# Fitting an antibody to a bacterial DNA methyltransferase-family protein

Target sequence: MAKRGNRLHGDVAELSAFQLVYRLVRQIPPGRVLTYGQISARLGHLLSPAAVGWALHVCPADVPWHRVVNAQGRCSTERLPDFPPGLQRRLLEAEGVVFDPQGRLDLAYYAWDGGAGASFDDGKERQGP

Starting antibody Fv: VH: EVQLVQSGAEVKKPGASVKVSCKASGYTSTHPLTHWVRQAPGQGLEWIGGIAPNYDYTKYRRKFQGRVTMTADTSTSTVYMELSSLRSEDTAVYYCTRLGSENGDSPRYYWGQGTLVTVSS VL: DVQVTQSPSSLSASVGDRVTITCRSSQSLSDDDGINGLSWYLHKPGKAPQLLIYGASFRASGVPDRFSGSGSGTDFTLTISSLQPEDFATYYCLQGYYQSWTFGQGTKVEIK

Modelled complex:
Amino acid sequence: MAKRGNRLHGDVAELSAFQLVYRLVRQIPPGRVLTYGQISARLGHLLSPAAVGWALHVCPADVPWHRVVNAQGRCSTERLPDFPPGLQRRLLEAEGVVFDPQGRLDLAYYAWDGGAGASFDDGKERQGP
Amino acid sequence: EVQLVQSGAEVKKPGASVKVSCKASGYTSTHPLTHWVRQAPGQGLEWIGGIAPNYDYTKYRRKFQGRVTMTADTSTSTVYMELSSLRSEDTAVYYCTRLGSENGDSPRYYWGQGTLVTVSS
Amino acid sequence: DVQVTQSPSSLSASVGDRVTITCRSSQSLSDDDGINGLSWYLHKPGKAPQLLIYGASFRASGVPDRFSGSGSGTDFTLTISSLQPEDFATYYCLQGYYQSWTFGQGTKVEIK
């Protein structure tokens, strides 16, 4: 595991901005999502939401890019020529995500909170799927 | 690294068909589409369509609908573009291209070396 | 189909000149999330096209800082701030938004 604070000279490379996106996205559990803006914010705005989107266009095969949606809860890949239409939605539906007739998922229900322990110090617990 | 290697140049008569191959090597990205683009002599670049064999998906530009067929052999990581009812204006260099990234740092389209198809009587 | 028109069709320039090429689309290439489906390519005879700019303004890996892109909606610009000898080529804009690709007709940049 390569970490920025634990870098050894010659043995562990610093992660690029895109690789930081991939590390975060790999953590999203099946049936949960983040938005491009939420990823941007969790990375301290190192990348704009649009830049996060472009990082996911070229991600390695093991990165669950389909779990990242736009701020409206929609699959942004539907118009892009590098993705078959409907692929992102089908991958999410296979994980139990439900879309409304306008093609939106319920972000309040499906958004991943990064694990209950990550926000535990503020005394709040999140109930969700 | 992704590398796209195309089949060699072809000379065809009007009315014939041509089938161009594009073999990929290297890691597969999550972007499953291979695009086909051509350039006729003295002309600009022209998109023909694309294929995602893992999802049984093809898309053809309307101009080519009915004359183009794209297929794949996933066991050899090879896609094919077949253009039928050839005319002299189909003389062009045909390219395959696929989205990936160099070391995960930025988007890059990898391009085949191009295949010259000459249609002459 | 989405139409994409470049201007000018050709230009003559000297090394060190600032060059500006414009691209106009018949339909907006910007989505509701601010993503722009417009790219710029450089193409030399006998070579594969080279991606310069993606998403209207992001430089591809290895592309020098003298190349920059801007614009949104239907109007986009490629700028070369100081033309170098290797920059004499044909430049294409490419729309990649409506589940299809449309290349502009190209702009040939020739040595003066």
């Amino acid at each position: 595991m390569a970490k920025r604070g634990n870098r050894l000279h010659g043995d562990v490379a610093e992660l690029s901005a895109f690789q930081l996106v991939y590390r975060l996205v790999r953590q999203i559990p099946p049936g949960r999502v983040l938005t491009y803006g939420q990823i941007s914010a969790r990375l301290g705005h190192l990348l704009s939401p649009a830049a996060v989107g472009w990082a996911l266009h070229v991600c390695p095969a093991d990165v669950p890019w389909h779990r990242v949606v736009n701020a409206q809860g929609r699959c942004s890949t539907e118009r892009l020529p590098d993705f078959p239409p409907g692929l992102q939605r089908r991958l999410l539906e296979a994980e139990g995500v439900v879309f409304d007739p306008q093609g939106r998922l319920d972000l309040a229900y499906y958004a991943w909170d990064g694990g209950a322990g990550a926000s535990f110090d503020d005394g709040k617990e999140r109930q969700g799927p | 690294e992704v590398q796209l290697v195309q089949s060699g140049a072809e000379v065809k008569k009007p009315g014939a068909s041509v089938k161009v191959s594009c073999k990929a090597s290297g890691y597969t990205s999550t972007h499953p589409l291979t695009h086909w683009v051509r350039q006729a002599p003295g002309q600009g670049l022209e998109w023909i369509g694309g294929i995602a064999p893992n999802y049984d998906y093809t898309k053809y530009r309307r101009k080519f609908q009915g004359r183009v067929t794209m297929t794949a052999d996933t066991s050899t990581s090879t896609v094919y573009m077949e253009l039928s009812s050839l005319r002299s204006e189909d003389t062009a260099v045909y390219y395959c291209t696929r989205l990936g990234s160099e070391n995960g740092d930025s988007p890059r389209y990898y391009w085949g070396q191009g295949t010259l198809v000459t249609v002459s009587s | 189909d989405v139409q994409v028109t470049q201007s000018p069709s050709s230009l003559s320039a000297s090394v060190g000149d600032r060059v500006t090429i414009t691209c106009r689309s018949s339909q907006s290439l910007s989505d509701d999330d601010g993503i722009n489906g417009l790219s710029w390519y450089l193409h030399k005879p006998g070579k594969a096209p080279q991606l310069l700019i993606y998403g209207a303004s992001f430089r591809a890996s290895g592309v020098p800082d003298r190349f920059s892109g801007s614009g949104s909606g239907t109007d986009f610009t490629l700028t070369i701030s100081s033309l170098q000898p290797e920059d004499f080529a044909t430049y294409y804009c490419l729309q990649g938004y409506y589940q299809s690709w449309t290349f502009g007709q190209g702009t040939k940049v020739e040595i003066k």

The target is a bacterial methylated-DNA-[protein]-cysteine S-methyltransferase DNA binding domain-containing protein. The site combines a helical patch around target W54, H57 and V58 with the stretch from target E78 to L87, which mixes charges, nonpolar side chains and accessible backbone.

All structures and binding outcomes here are computed, not measured in the lab. Residues are numbered sequentially along each chain, and the starting design is the first running best.

## Trial 1

Suppose heavy-chain Y55I/G100Y and light-chain Q99W are introduced. What happens to binding?

It probably weakens, so the running best stands. Heavy-chain I55, in CDR-H2, keeps the tyrosine's contact with target P84 but no longer reaches L87. Light-chain W99, in CDR-L3, still bonds to the target E78 backbone but loses R79. Heavy-chain Y100 finds no lasting partner, and heavy-chain D105 loses its bond to target S16. Any of these losses could contribute.

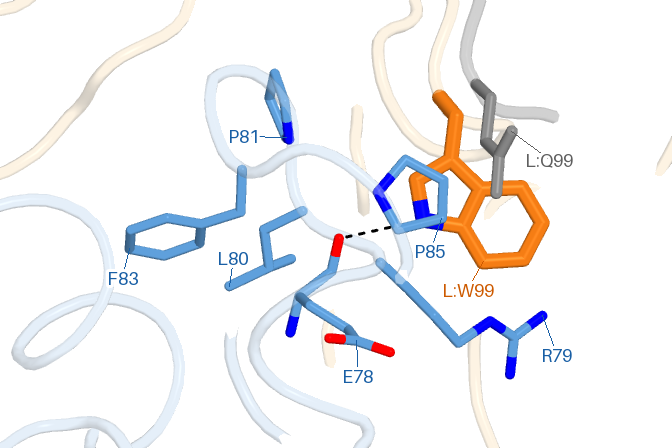
Light-chain Q99W near target E78, R79 and P85, with the old side chain gray, the new one orange and target residues blue. In every panel, a dashed line is a polar contact in that particular model; the text follows the consensus of the predictions, so the two can differ.

## Trial 2

How do light-chain S30T/Q99P/S100P affect complex formation?

It is predicted to be disfavoured, and the replacements are dropped. Light-chain Q99 hydrogen-bonds to the backbone of target E78 and R79, whereas none of the new residues holds a contact. Proline lacks both a backbone NH and a polar side chain, which plausibly explains the loss at position 99.

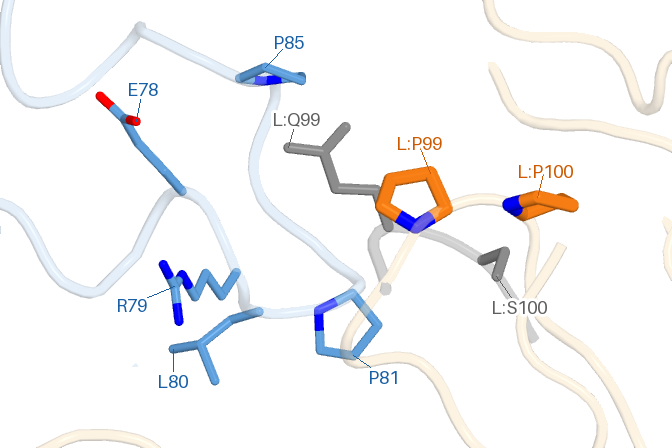
Light-chain Q99P/S100P beside target E78 through P81.

## Trial 3

What happens if we choose heavy-chain A52V/G104Y and light-chain S100L?

Predicted binding is roughly unchanged, so nothing is kept. Where glycine only grazes the target, heavy-chain Y104 in CDR-H3 lies against target Q19, Y22 and P60 and bonds through its backbone to S16. Heavy-chain D105 loses its own bond to that serine, perhaps offsetting the gain. The other replaced positions stay peripheral.

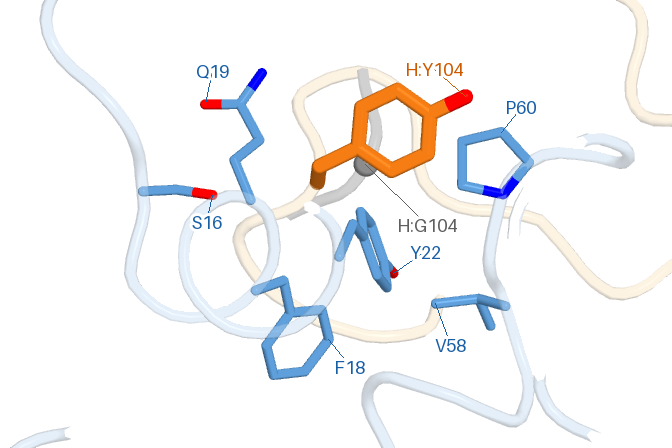
Heavy-chain G104Y with target S16, Q19, Y22 and P60.

## Trial 4

A colleague asks whether heavy-chain H35D/G100I with light-chain Q99I binds better or worse than the running best. What is your opinion?

It is predicted to bind far worse and is discarded. No reliable pose emerges, so only the old contacts offer clues. Heavy-chain H35 hydrogen-bonds to target D82, which an aspartate might repel, and isoleucine cannot supply the side-chain hydrogen bond of light-chain Q99.

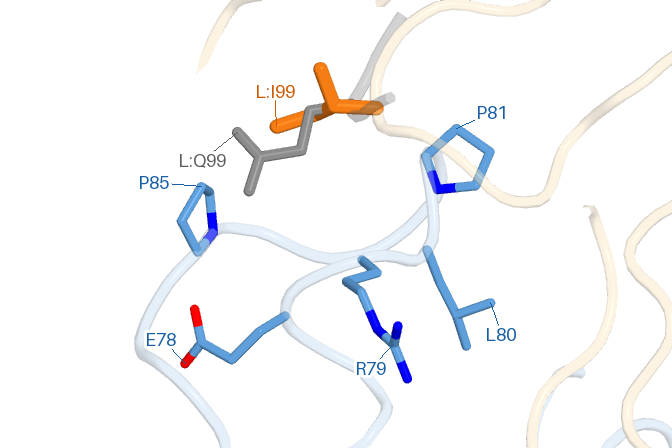
Light-chain Q99I with target E78, R79 and P85.

## Trial 5

Suppose the binder receives light-chain G96D/Q99R. How does binding respond?

Probably with little change, and the running best stays. Light-chain R99 extends glutamine's hydrogen bonding to the backbone of target L80 and F83, while light-chain D96 only brushes the surface. Heavy-chain H31 loses contact with target F83. Extra hydrogen bonds need not bring a net gain.

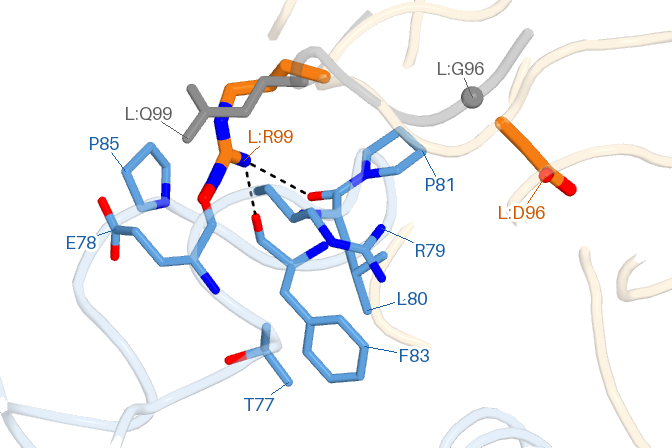
Light-chain G96D/Q99R near target E78, L80, P81 and F83.

## Trial 6

What do you predict for complex formation with heavy-chain Y57F/G100S and light-chain Y54D?

It is computed to be disfavoured, so the set is dropped. Heavy-chain F57 still meets target P84 and P85, heavy-chain S100 has no stable contact, and light-chain framework residue 54 still meets target W54. The contacts leave the result unexplained, though aspartate is generally a poorer partner than tyrosine for a tryptophan ring.

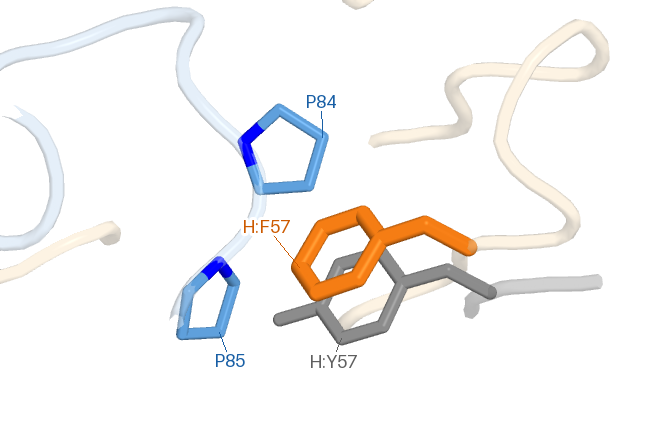
Heavy-chain Y57F beside target P84 and P85.

## Trial 7

What happens to binding with heavy-chain T30V and light-chain D33Q?

Very little, by prediction, and neither is retained. Heavy-chain V30 rests on target A61 as threonine does. In CDR-L1, light-chain Q33 gives up a hydrogen bond to target N70 but stays against it and reaches Y36, apparently an even trade.

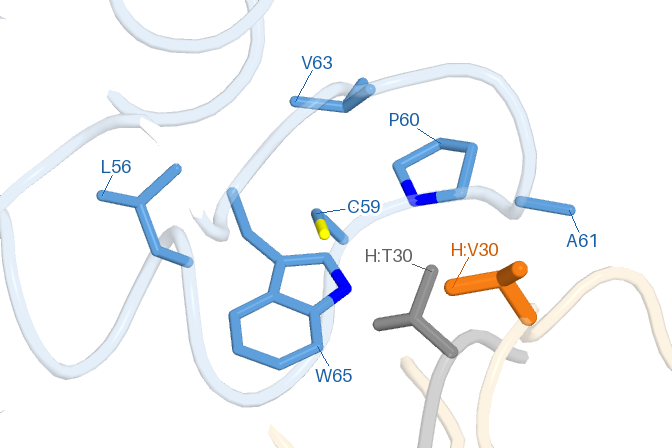
Heavy-chain T30V near target C59, P60 and A61.

## Trial 8

Colleagues disagree over heavy-chain P107S/Y109S with light-chain Y97K. How should this variant compare with the running best?

Its predicted binding is much weaker, and it is rejected. The variant cannot be placed with confidence. In the running best, heavy-chain P107 nestles against target F18, W54 and V58, and heavy-chain Y109 bonds to target D82. Serines may be too small for these roles, while light-chain K97 could put a positive charge beside target R79.

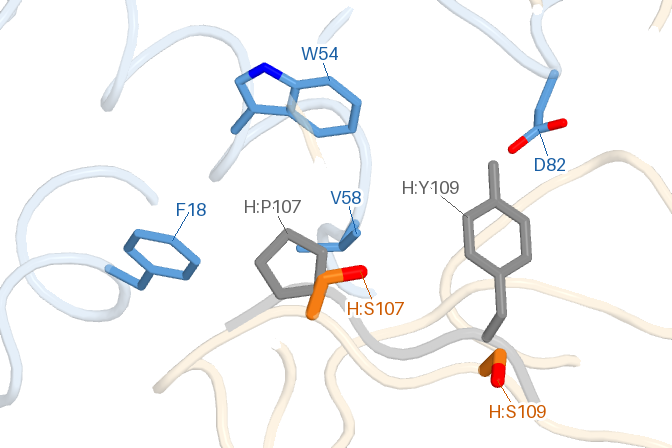
Heavy-chain P107S/Y109S with target F18, W54, V58 and D82.

## Trial 9

Suppose we introduce heavy-chain Y55R/S106T and light-chain Y54F. What becomes of binding?

It probably weakens greatly, leaving the running best in place. With no trustworthy pose, the cause is uncertain. Arginine may suit nonpolar target P84 and L87 less well than heavy-chain Y55 does, but the replacements near target F18 and W54 could also matter.

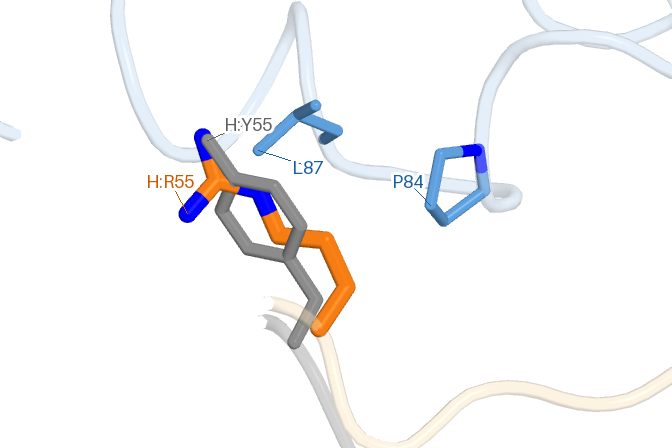
Heavy-chain Y55R with target P84 and L87.

## Trial 10

How do heavy-chain G100W and light-chain G96D/Y97D affect complex formation?

It is predicted to be favoured, and this becomes the running best. Where tyrosine simply leans on target R79, light-chain D97 adds a salt bridge, and neighbouring light-chain Y98 gains a hydrogen bond to the same arginine. Light-chain D96 settles against target P81, while heavy-chain W100 has no persistent contact. Charge pairing is an attractive explanation, although Y97D is not tested alone.

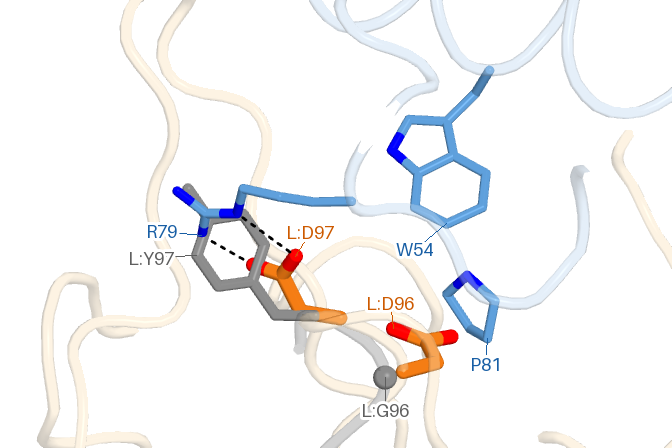
Light-chain G96D/Y97D near target W54, R79 and P81.

## Trial 11

What happens if we go with heavy-chain P32N/L33A?

Predicted binding improves, and both CDR-H1 replacements carry forward. Heavy-chain A33 keeps leucine's contact with target D82, while heavy-chain N32 loses proline's faint one. The pose shifts: heavy-chain W47 reaches target P81, and heavy-chain Y55 and Y57 reach target F83, though heavy-chain Y109 loses its bond to target D82. A less bulky, more flexible loop may permit this reseating.

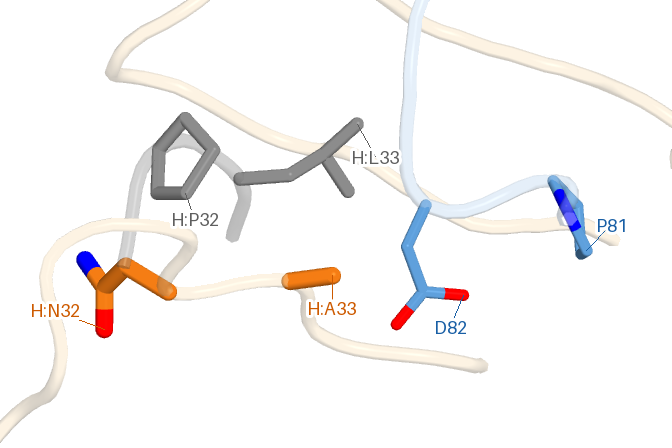
Heavy-chain P32N/L33A beside target P81 and D82.

## Trial 12

A colleague wants your view of heavy-chain S29G/S106I with light-chain S100R. Is binding stronger, weaker or comparable?

It is expected to be weaker, so the set is left behind. Heavy-chain G29 loses a glancing contact with target C59, and the other positions still only skim target F18 and P81. Such small differences do not explain the decline.

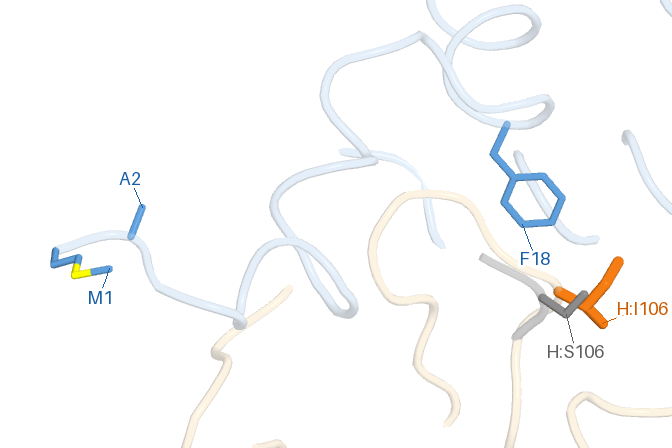
Heavy-chain S106I near target M1, A2 and F18.

## Trial 13

Suppose heavy-chain Y55W/Y57M and light-chain F58E are introduced. How does binding fare?

It likely weakens, and none is kept. Heavy-chain W55 trades target F83 for W65, and heavy-chain M57 trades target P85 for D82. In CDR-L2, light-chain E58 hydrogen-bonds to target S48 but forfeits the ring's packing against S48 and A50. The original aromatics may fit these surfaces better.

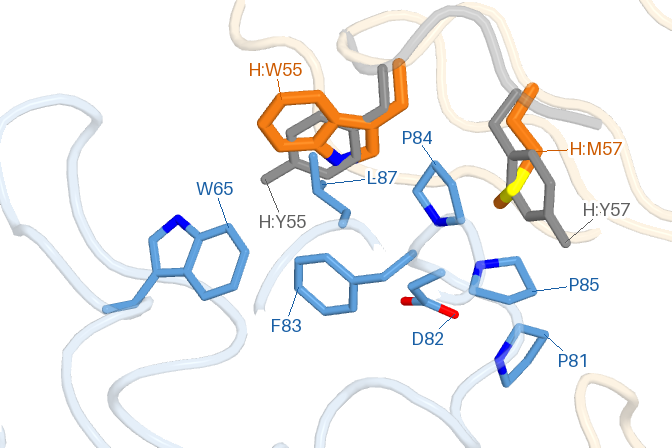
Heavy-chain Y55W/Y57M with target W65, P81 through P85, and L87.

## Trial 14

What do you predict for complex formation with heavy-chain W100G/P107A and light-chain Q99R?

It is computed to be favoured, giving a new running best. Light-chain R99 keeps glutamine's bonds to the target backbone and adds packing against target R79 and L80. Heavy-chain A107 preserves contact with target F18 and W54, and heavy-chain position 100, glycine again, remains marginal. Q99R brings no net gain alongside G96D in trial 5, so either its setting matters or the heavy-chain replacements contribute.

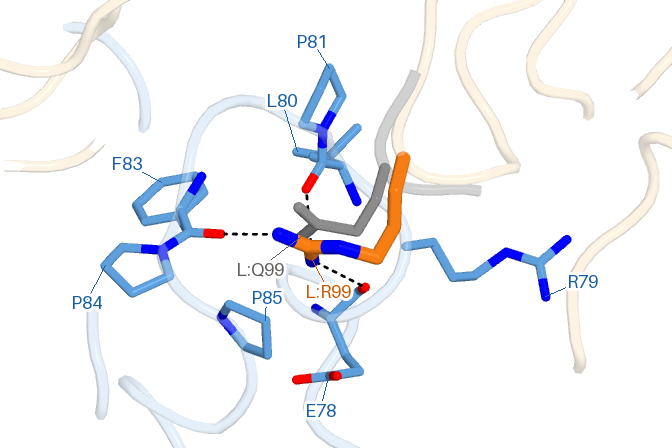
Light-chain Q99R with target E78, R79, L80, F83 and P85.

## Trial 15

What happens to binding with heavy-chain Y57F and light-chain D31E?

Modelled binding stays about the same, and the running best is unchanged. Heavy-chain F57 covers target D82 through P85 just as tyrosine does, suggesting that the hydroxyl is dispensable. Light-chain E31 gains a salt bridge to target R79, but heavy-chain D105 loses its bridge to target R7, possibly cancelling the benefit.

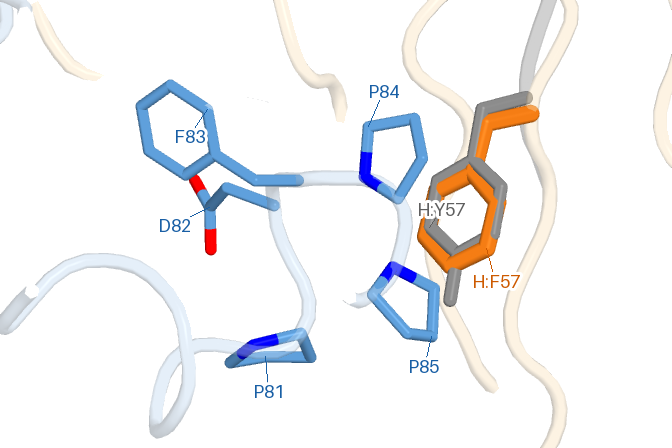
Heavy-chain Y57F beside target P81 through P85.

## Trial 16

Your colleague wonders how heavy-chain T30F/Y55A with light-chain R99N compares with the running best. What do you say?

It is predicted to bind more poorly and is set aside. Heavy-chain A55 retains target P84 but loses F83 and L87. Light-chain N99 loses the bond to target F83 and the packing against L80 and P85. Both side chains seem too short, while heavy-chain position 30 stays disengaged.

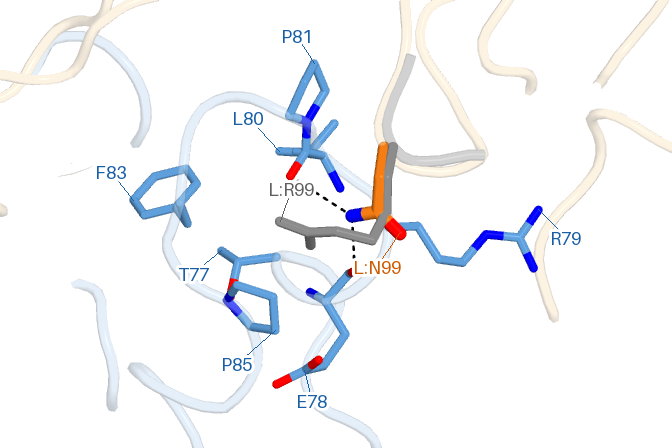
Light-chain R99N near target E78, R79, L80, F83 and P85.

## Trial 17

Suppose the binder takes heavy-chain N32H and light-chain D33L. What happens to binding?

It probably weakens, so neither is adopted. Heavy-chain H32 turns faint contacts into a bond to the target H57 backbone and packing against V58. Light-chain L33, however, leaves target N70 and A71 for Y36 and P49, losing aspartate's hydrogen bond. That loss and the rearrangements elsewhere may outweigh the gains.

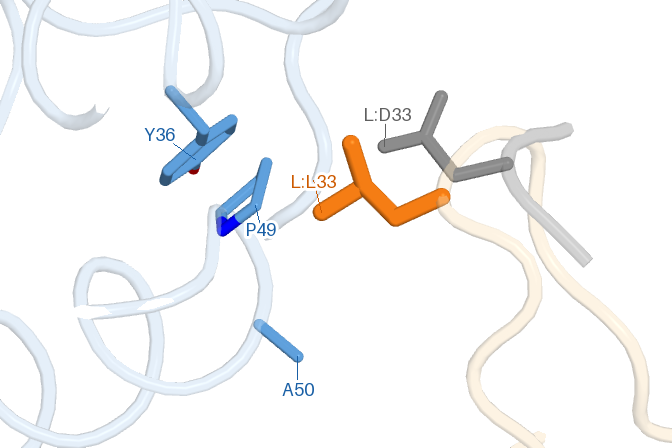
Light-chain D33L near target Y36, P49 and A50, with the old binder laid onto the new pose.

## The overall best design

The design from trial 14 is the overall best, with a confidently modelled interface and far better predicted binding than the start. It carries heavy-chain P32N/L33A/P107A and light-chain G96D/Y97D/Q99R.

Final sequence: VH: EVQLVQSGAEVKKPGASVKVSCKASGYTSTHNATHWVRQAPGQGLEWIGGIAPNYDYTKYRRKFQGRVTMTADTSTSTVYMELSSLRSEDTAVYYCTRLGSENGDSARYYWGQGTLVTVSS VL: DVQVTQSPSSLSASVGDRVTITCRSSQSLSDDDGINGLSWYLHKPGKAPQLLIYGASFRASGVPDRFSGSGSGTDFTLTISSLQPEDFATYYCLQDDYRSWTFGQGTKVEIK

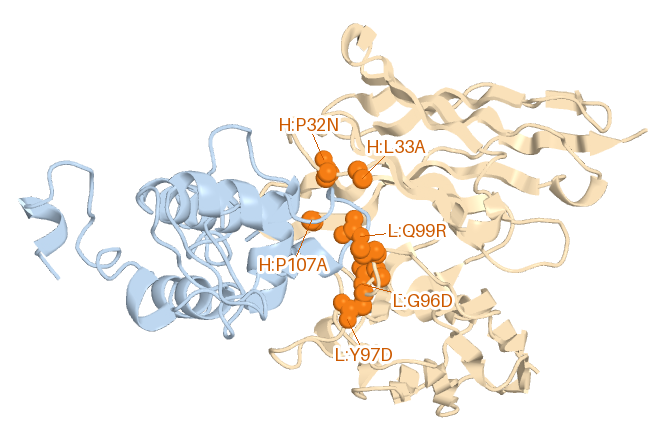
The whole final complex, with the target pale blue, the binder pale orange and side chains that differ from the start as orange spheres.

## What this target wants

Every trial combines replacements, so preferences at single positions are inferences.

Along target E78 to L87, the predictions favour a long hydrogen-bond donor, arginine or glutamine, at light-chain 99 and an acid at light-chain 97 facing target R79. They favour tyrosine at heavy-chain 55 and tyrosine or phenylalanine at heavy-chain 57 over target F83 and P84. Heavy-chain H35 and a small heavy-chain residue 33 meet target D82.

Around target W54 and its neighbours, they favour nonpolar packing from heavy-chain L99 and A107 and the rings of light-chain Y54 and F58. At the edges, polar residues fit: light-chain D32 pairs with target R74, light-chain D33 bonds to target A71, and heavy-chain D105 pairs with target R7.

The predictions argue against short or nonpolar residues at light-chain 99, replacing heavy-chain Y55, exchanging light-chain Y54 or F58 for acids, and placing like charges beside target R79 or D82.